The starting design is a 69-residue helical minibinder set against a YwqK family antitoxin, part of a toxin-antitoxin system from an Ignavibacteria bacterium.

Target sequence: MNDQLHRENGPAVELTDGHKKWYLNGKLHRGDGPAVEYVNGSKHWYLNGIRHREDGPAIEYGNGDRLWYLNGELHREDGPAKERANGNKYWYLNGNEIEYDPATWDHRVQESHVENIMND

Starting binder sequence: MSKFEKKLAEVLEELLENGLLSPQGRSIAKEILRYIKGGDDDNPPYEDDVYFFLEEFGEDPAQAIAAAQ

Predicted starting complex, target first:
């Protein structure tokens, strides 16, 4: 069962029901695009089994919702990390929802960099 | 919070404190905690985050916390 989903020297593509999945060493992984492409249009970016994308949303749901992740955590510094198709937007840093205030946002971003270093 | 939500929050907080979650598991746990502690009703956690969390820990995260203590 797992042999079809694991390849040592490159990504594997699973073509069941039109879905496509890329794997490296048994983990979802694709460096040049989404590691999961669903038939309904949803796309999920993964590196080494972890939700991650630096140049755009790491999850694009088929309904239009978009979520930004870095290293498994909701995070976006230049905009909302969660954009729902209905227009609602939510800001996150390091997996934590932050109330957005344009007057203080840059300070909250700088605080998030210190929190990562201290990790507590 | 309901009695169930209080217990779930305690379990998730303990998992976070004991370092028992992957990075994605931590992000999902924080989302659930934010929601059950009175978060925005129009920002619920996504269903596939719940499935990911259950797959990460199976069906008994309380047992994992007990083993860590």
């Amino acid at each position: 069962m797992n042999d079809q989903l694991h390849r040592e020297n490159g990504p594997a593509v699973e073509l069941t029901d039109g879905h496509k999945k890329w794997y490296l060493n048994g983990k979802l992984h694709r460096g040049d695009g989404p590691a999961v492409e669903y038939v309904n249009g949803s796309k999920h970016w993964y590196l080494n089994g972890i939700r991650h994308r630096e140049d755009g949303p790491a999850i694009e749901y088929g309904n239009g919702d978009r979520l930004w992740y870095l290293n498994g955590e909701l995070h976006r510094e230049d905009g909302p990390a969660k954009e729902r198709a209905n227009g609602n937007k939510y800001w996150y840093l390091n997996g934590n929802e932050i109330e957005y205030d344009p007057a203080t946002w840059d300070h909250r971003v700088q605080e998030s960099h210190v929190e990562n270093i201290m990790n507590d | 919070m309901s009695k169930f939500e209080k217990k779930l929050a305690e379990v998730l907080e303990e998992l976070l404190e004991n370092g028992l979650l992957s990075p994605q598991g931590r992000s999902i746990a924080k989302e659930i905690l934010r929601y059950i502690k009175g978060g925005d009703d129009d920002n619920p956690p996504y269903e596939d985050d719940v499935y990911f969390f259950l797959e990460e820990f199976g069906e008994d995260p309380a047992q994992a916390i007990a083993a860590a203590q």

All complexes described here are computer models, and the binding outcomes are predicted from them, not measured.

The binder meets the target's strands and loops with its second helix, the following loop and the start of its third helix. From the second helix, Gln24 and Ser27 hydrogen-bond to the target backbone, while Arg26, Glu31 and Arg34 form salt bridges with target Glu73, Lys82 and Glu97, respectively. In the binder's loop, Asp42, Asn43, Pro44 and Tyr46 gather around target Arg84. From the third helix, Asp48 and Asp49 reach target Tyr61 and Arg51. Each mutant is made from, and compared with, the best design so far, called the parent.

## Mutant 1: positions 27, 31 and 49

Changing Ser27 to Tyr, Glu31 to Lys and Asp49 to Ala is predicted to be severely damaging. In the parent, Ser27 hydrogen-bonds to the backbone of target Leu74, and the two acids pair with target Lys82 and Arg51. The mutant cannot be placed reliably on the target. Crowding by tyrosine, charge reversal and loss of the salt bridges are all plausible causes, but their effects cannot be separated.

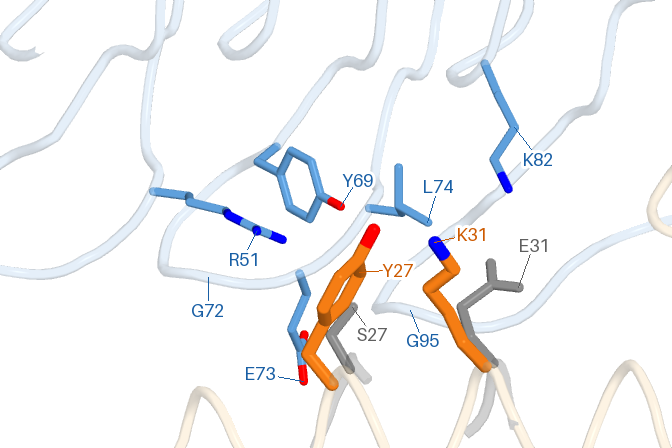
Ser27 to Tyr and Glu31 to Lys, overlaid on the parent's pose near target Glu73, Leu74 and Lys82, with old side chains gray, new ones orange and target residues blue. Here and below, any dashes link polar atoms that lie close in one sampled model; some don't hold up in repeat predictions, and the text doesn't count them.

## Mutant 2: position 44

The Pro44 to Arg mutant is expected to be a much weaker binder. The parent's proline hydrogen-bonds through its backbone to target Arg84, whereas the mutant has no dependable binding geometry. Proline's ring may hold the loop in the shape this bond needs, and arginine would also bring a positive charge close to the target's own.

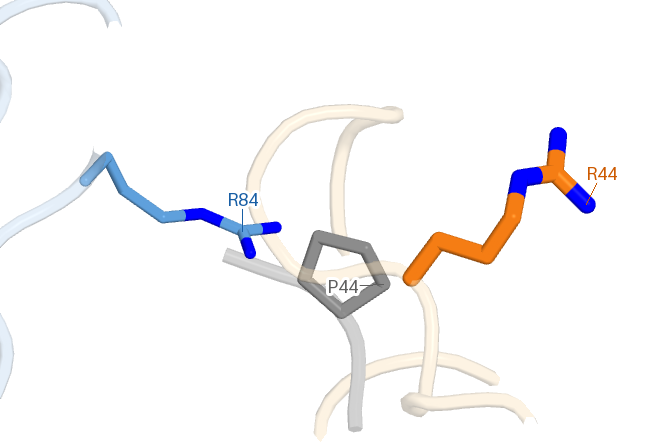
Pro44 to Arg beside target Arg84.

## Mutant 3: positions 39 and 48

Together, Gly39 to Glu and Asp48 to Glu are predicted to be damaging. Binder Gly39 lies in the loop without a lasting target contact, while Asp48 rests against target Tyr61 and hydrogen-bonds to it. The mutant's contacts are uncertain. The longer acid may overshoot its partner, or the loop may need glycine's conformational freedom.

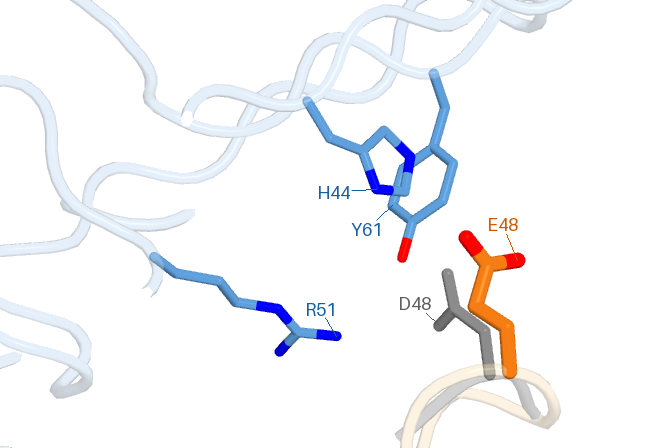
Asp48 to Glu, overlaid on the parent's pose near target His44, Arg51 and Tyr61.

## Mutant 4: position 31

On its own, Glu31 to His is expected to give a far weaker binder. The glutamate lies against target Leu74 and Tyr92, hydrogen-bonding to that tyrosine and pairing with target Lys82. With histidine, no convincing complex emerges. A mostly neutral ring probably cannot replace a carboxylate that serves as both counter-charge and hydrogen-bond acceptor.

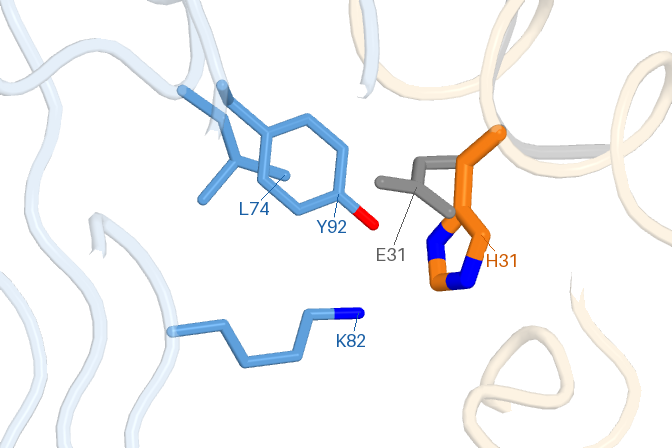
Glu31 to His, superimposed on the parent's pose beside target Leu74, Lys82 and Tyr92.

## Mutant 5: position 34

The change of Arg34 to Ile is predicted to be highly damaging. This second-helix arginine sits near the like charge of target Lys82, but also lies along target Glu97 and forms a salt bridge with it. Isoleucine is short and uncharged, and the mutant's placement is unresolved. The salt bridge and the long side chain's contact seem to outweigh any repulsion.

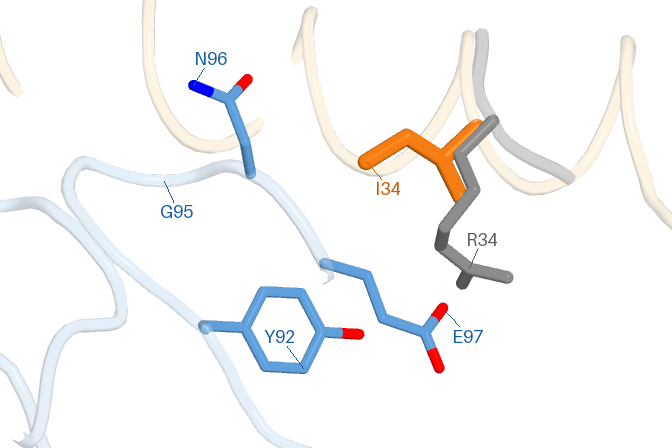
Arg34 to Ile, overlaid on the parent's pose near target Tyr92 and Glu97.

## Mutant 6: positions 23, 24 and 34

A mutant combining Pro23 to Ala, Gln24 to Arg and Arg34 to Tyr is expected to be a much weaker binder. In the parent, Pro23 only grazes the target loop around Gly72, and Gln24 hydrogen-bonds to the backbone of target Arg51. New contacts cannot be assigned with confidence. Losing the bridge to target Glu97 could suffice, as the previous mutant suggests, though an arginine beside target Arg51 may add repulsion.

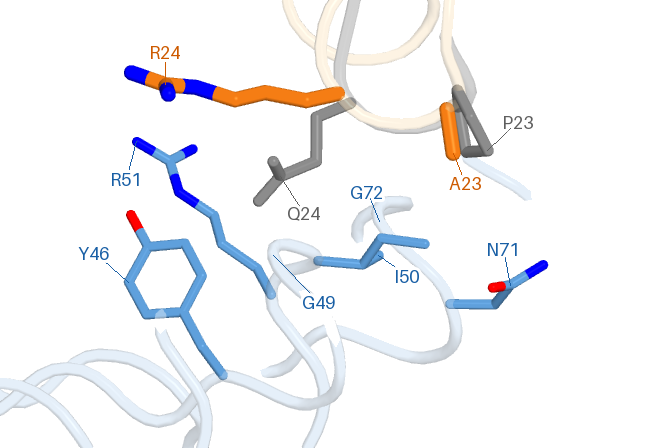
Gln24 to Arg and Pro23 to Ala, overlaid on the parent's pose near target Ile50, Arg51 and Gly72.

## Mutant 7: positions 23 and 31

Pairing Pro23 to Lys with Glu31 to Met is predicted to be strongly damaging, and leaves the binding mode uncertain. Methionine could in principle cover target Leu74 and Tyr92, but cannot reproduce glutamate's polar bonds. This fits a need for the acid at binder position 31, although the lysine at the interface's edge may contribute.

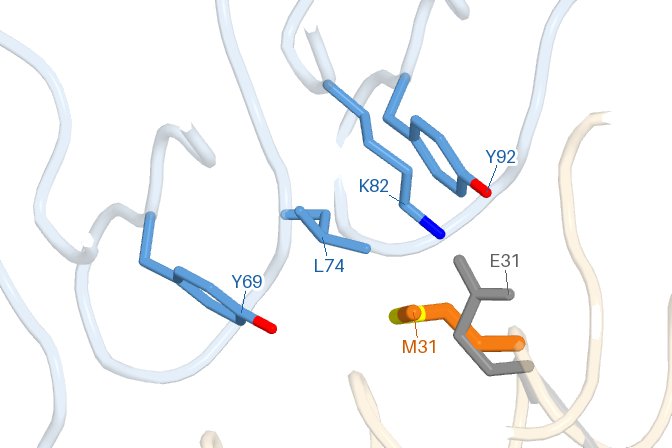
Glu31 to Met, placed in the parent's pose among target Leu74, Lys82 and Tyr92.

## Mutant 8: positions 30, 46 and 49

With Lys30 to Arg, Tyr46 to Phe and Asp49 to Tyr, the design is expected to be a far weaker binder. The parent's Tyr46 nestles among target Tyr61, Asp65, Leu67, Lys82 and Arg84, hydrogen-bonding to Asp65 and Arg84, while its Lys30 merely brushes the target loop around Gly95. Phenylalanine keeps the ring but lacks the hydroxyl, and replacing binder Asp49 removes the salt bridge to target Arg51. Either loss could matter, and the modelled complex is too uncertain to distinguish them.

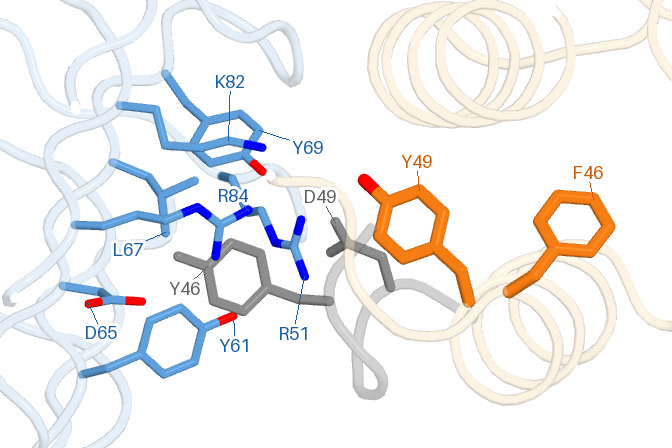
Tyr46 to Phe and Asp49 to Tyr, overlaid on the parent's pose near target Arg51, Asp65 and Arg84.

## Mutant 9: positions 26, 43 and 46

The combination of Arg26 to Lys, Asn43 to Phe and Tyr46 to Phe is predicted to be very damaging. Binder Asn43 centres a hydrogen-bond network with target Lys82, Arg84, Tyr92 and Glu97, which a phenyl ring cannot sustain. The tyrosine hydroxyl is again missing, and lysine may reach target Glu73 less readily than arginine. With no reliable pose for the mutant, these remain inferences.

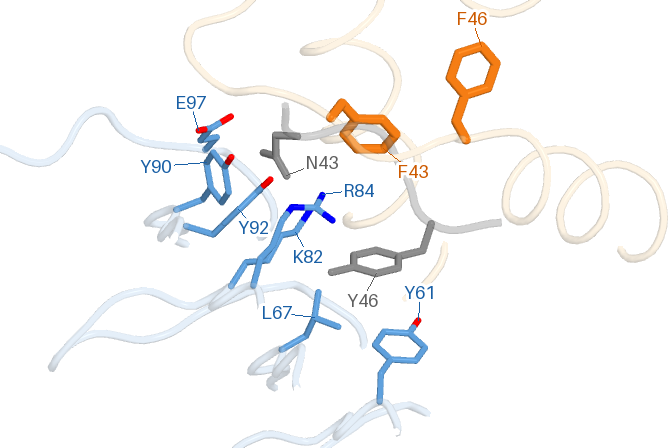
Asn43 to Phe and Tyr46 to Phe, overlaid on the parent's pose near target Lys82, Arg84 and Tyr92.

## Mutant 10: positions 43 and 46

Changing Asn43 to Asp and Tyr46 to Asp is expected to produce a much weaker binder, whose position on the target is poorly defined. Acids might seem suited to target Lys82 and Arg84. However, aspartate lacks asparagine's hydrogen-bond donor and would face target Glu97, while at binder position 46 it gives up the aromatic surface. This patch appears to need more than complementary charge.

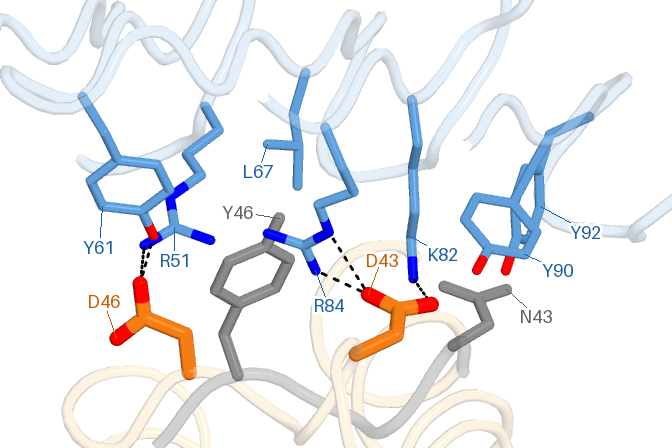
Asn43 to Asp and Tyr46 to Asp near target Tyr61, Lys82 and Arg84.

## Mutant 11: positions 26, 40 and 43

Jointly, Arg26 to Ala, Asp40 to Met and Asn43 to Phe are predicted to be severely damaging. Binder Asp40 only skims target Tyr90, so the likelier costs are the lost salt bridge to target Glu73 and the disrupted asparagine network. The mutant yields no trustworthy arrangement, and no single change can be blamed.

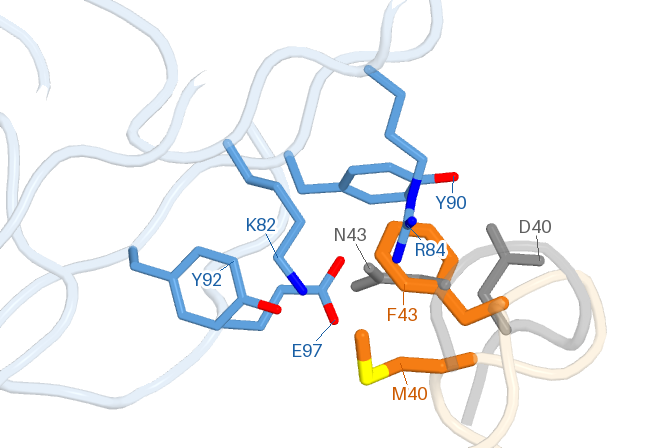
Asn43 to Phe and Asp40 to Met, overlaid on the parent's pose near target Arg84, Tyr90 and Glu97.

## Mutant 12: position 24

The Gln24 to Asn mutant is expected to be a stronger binder. The shorter amide keeps the hydrogen bond to the backbone of target Arg51, adds one to that of target Gly49, and settles against target Ile50. Nearby, binder Pro23 now also meets that isoleucine, and binder Ser27 bonds to the backbone of target Gly72. Removing a methylene apparently lets this end of the helix fit the target loops more closely. This mutant becomes the parent.

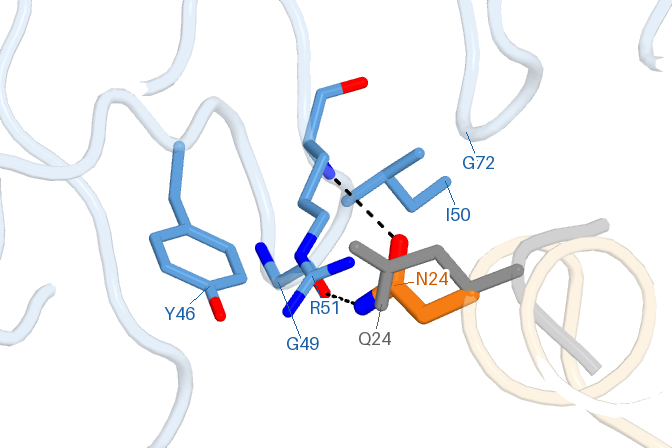
Gln24 to Asn beside target Gly49, Ile50 and Arg51.

## Mutant 13: position 52

Changing Phe52 to Glu is predicted to be tolerated, with no clear gain. The third-helix phenylalanine makes only glancing contact with target Tyr38, Tyr46 and Arg51, whereas glutamate forms a salt bridge with that arginine. The cost of stripping water from the charges may offset their attraction. The change is not kept.

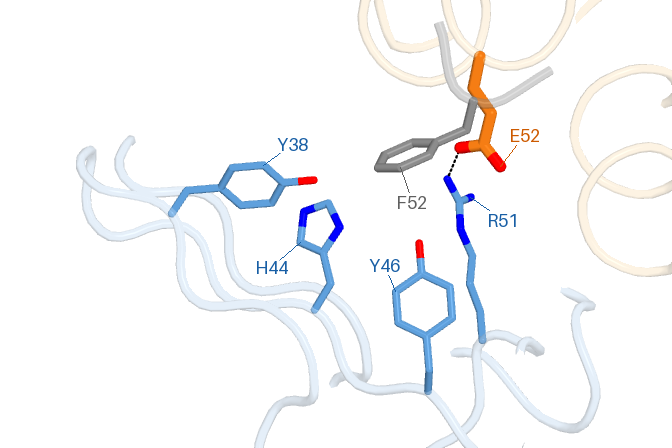
Phe52 to Glu near target Tyr38, Tyr46 and Arg51.

## Mutant 14: positions 42 and 61

Together, Asp42 to Thr and Pro61 to Val are predicted to be advantageous. In the current parent, Asp42 leans on target Tyr90 and hydrogen-bonds to it through the binder backbone. Threonine keeps that bond and adds one from its side chain. Binder position 61, in the third helix, has no persistent target contact before or after. The new bond is a plausible explanation, but an effect of valine on the helix cannot be excluded. Both changes are carried forward.

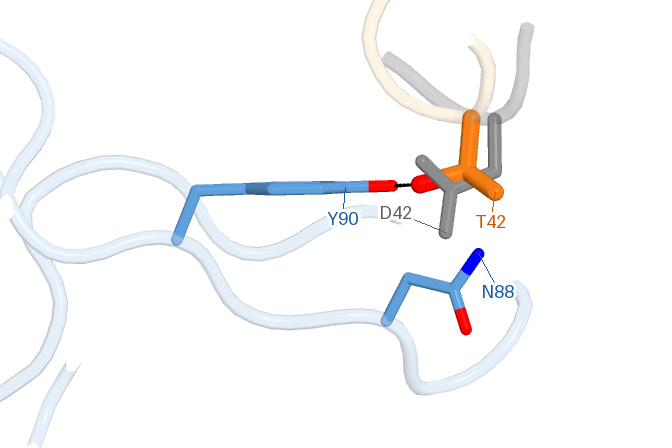
Asp42 to Thr beside target Asn88 and Tyr90.

## Mutant 15: positions 3, 23 and 59

The set Lys3 to Glu, Pro23 to Ala and Glu59 to Pro is predicted to be tolerated, leaving binding about level. Alanine touches target Ile50 as proline does, and binder positions 3 and 59 stay out of the interface. A small nonpolar group seems sufficient against the isoleucine. The parent is retained.

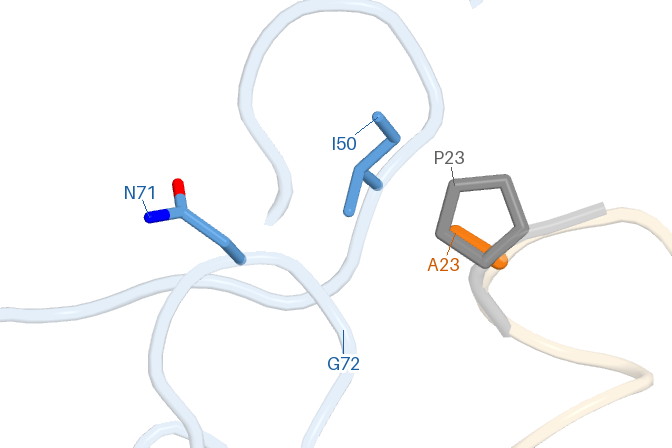
Pro23 to Ala near target Ile50, Asn71 and Gly72.

## Mutant 16: positions 14, 41 and 68

With Glu14 to Tyr, Asp41 to Glu and Ala68 to Leu, the mutant is expected to be a stronger binder. These positions lie in the binder's first helix, loop and third helix, respectively. None engages the target steadily in either form, so their contacts do not explain the result. All three changes pass into the new parent.

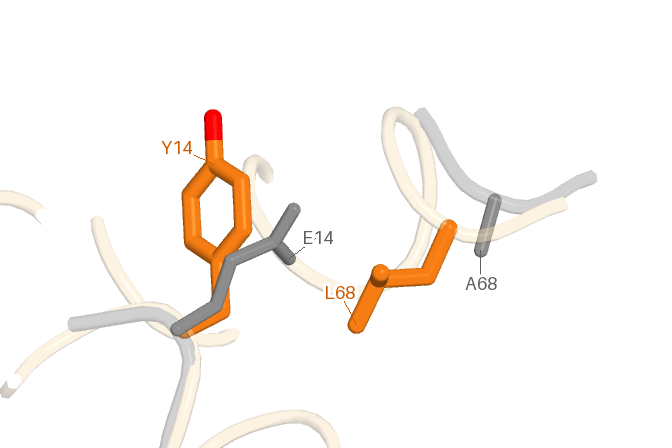
Glu14 to Tyr and Ala68 to Leu, with no target residue close enough to be drawn.

## Mutant 17: positions 27, 30 and 49

Combining Ser27 to Pro, Lys30 to Phe and Asp49 to Ser is predicted to be highly damaging. In this parent, Lys30 forms a salt bridge with target Glu73, hydrogen-bonds to the backbone of target Asn94 and lies against target Gly95. Binder Ser27 bonds to the backbone of target Gly72, and binder Asp49 pairs with target Arg51. The mutant has no well-defined docking. It probably forfeits these polar interactions, and proline may also distort the second helix.

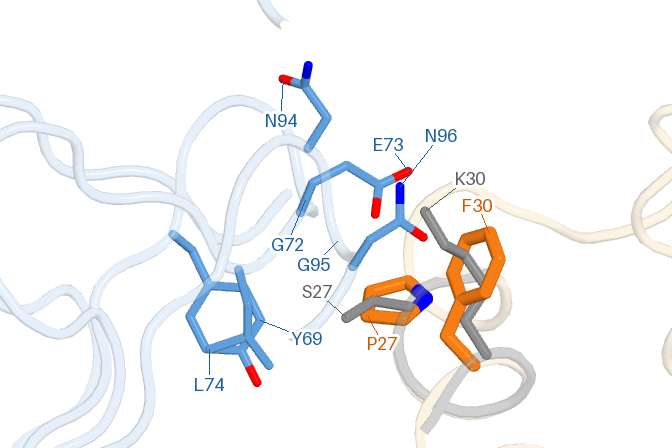
Lys30 to Phe and Ser27 to Pro, overlaid on the parent's pose near target Gly72, Glu73 and Asn94.

## Mutant 18: positions 23 and 51

A mutant with Pro23 to Ala and Tyr51 to Asp is expected to bind about as well as the parent. Alanine again preserves the contact with target Ile50, and neither side chain at binder position 51 holds a steady target contact. The changes are not adopted.

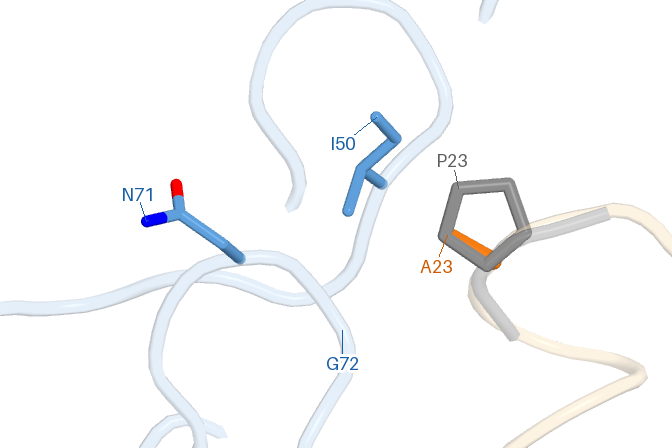
Pro23 to Ala alongside target Ile50, Asn71 and Gly72.

## The resulting design

The best design overall is mutant 16, which carries Glu14 to Tyr, Gln24 to Asn, Asp41 to Glu, Asp42 to Thr, Pro61 to Val and Ala68 to Leu. Its interface is modelled with confidence, and it is expected to be a much stronger binder than the starting design.

Final binder sequence: MSKFEKKLAEVLEYLLENGLLSPNGRSIAKEILRYIKGGDETNPPYEDDVYFFLEEFGEDVAQAIAALQ

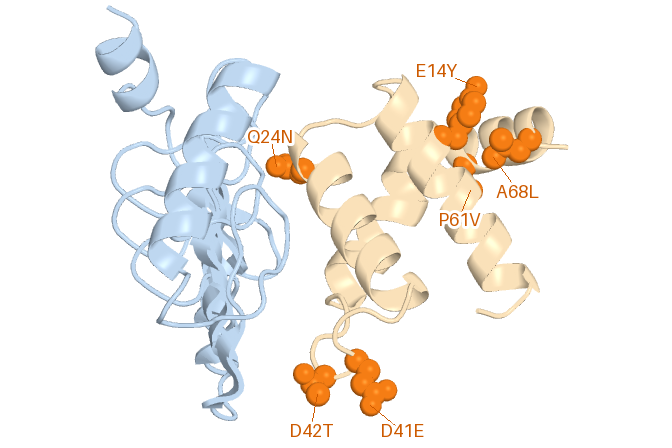
The whole final complex, with the target pale blue, the binder pale orange and side chains that differ from the start as orange spheres.

Against this target, the predictions favor closely matched polar groups. Single changes give the clearest evidence: the binder does best with glutamate at 31 for target Lys82 and Tyr92, arginine at 34 for target Glu97, proline at 44 beside target Arg84, and the short amide of asparagine at 24 for the backbone of target Gly49 and Arg51.

Combined changes suggest, less directly, keeping the binder's Asn43 as a donor and acceptor, Tyr46 with both ring and hydroxyl, small hydroxyl side chains at 27 and 42, lysine at 30, and aspartates at 48 and 49. Binder position 23 accepts proline or alanine, and positions 51 and 52 accept acids without clear benefit. The predictions disfavor removing or reversing the charges of the central salt bridges, putting bulky nonpolar groups in place of hydrogen-bonding ones, and trading the loop's amide and aromatic ring for negative charge alone.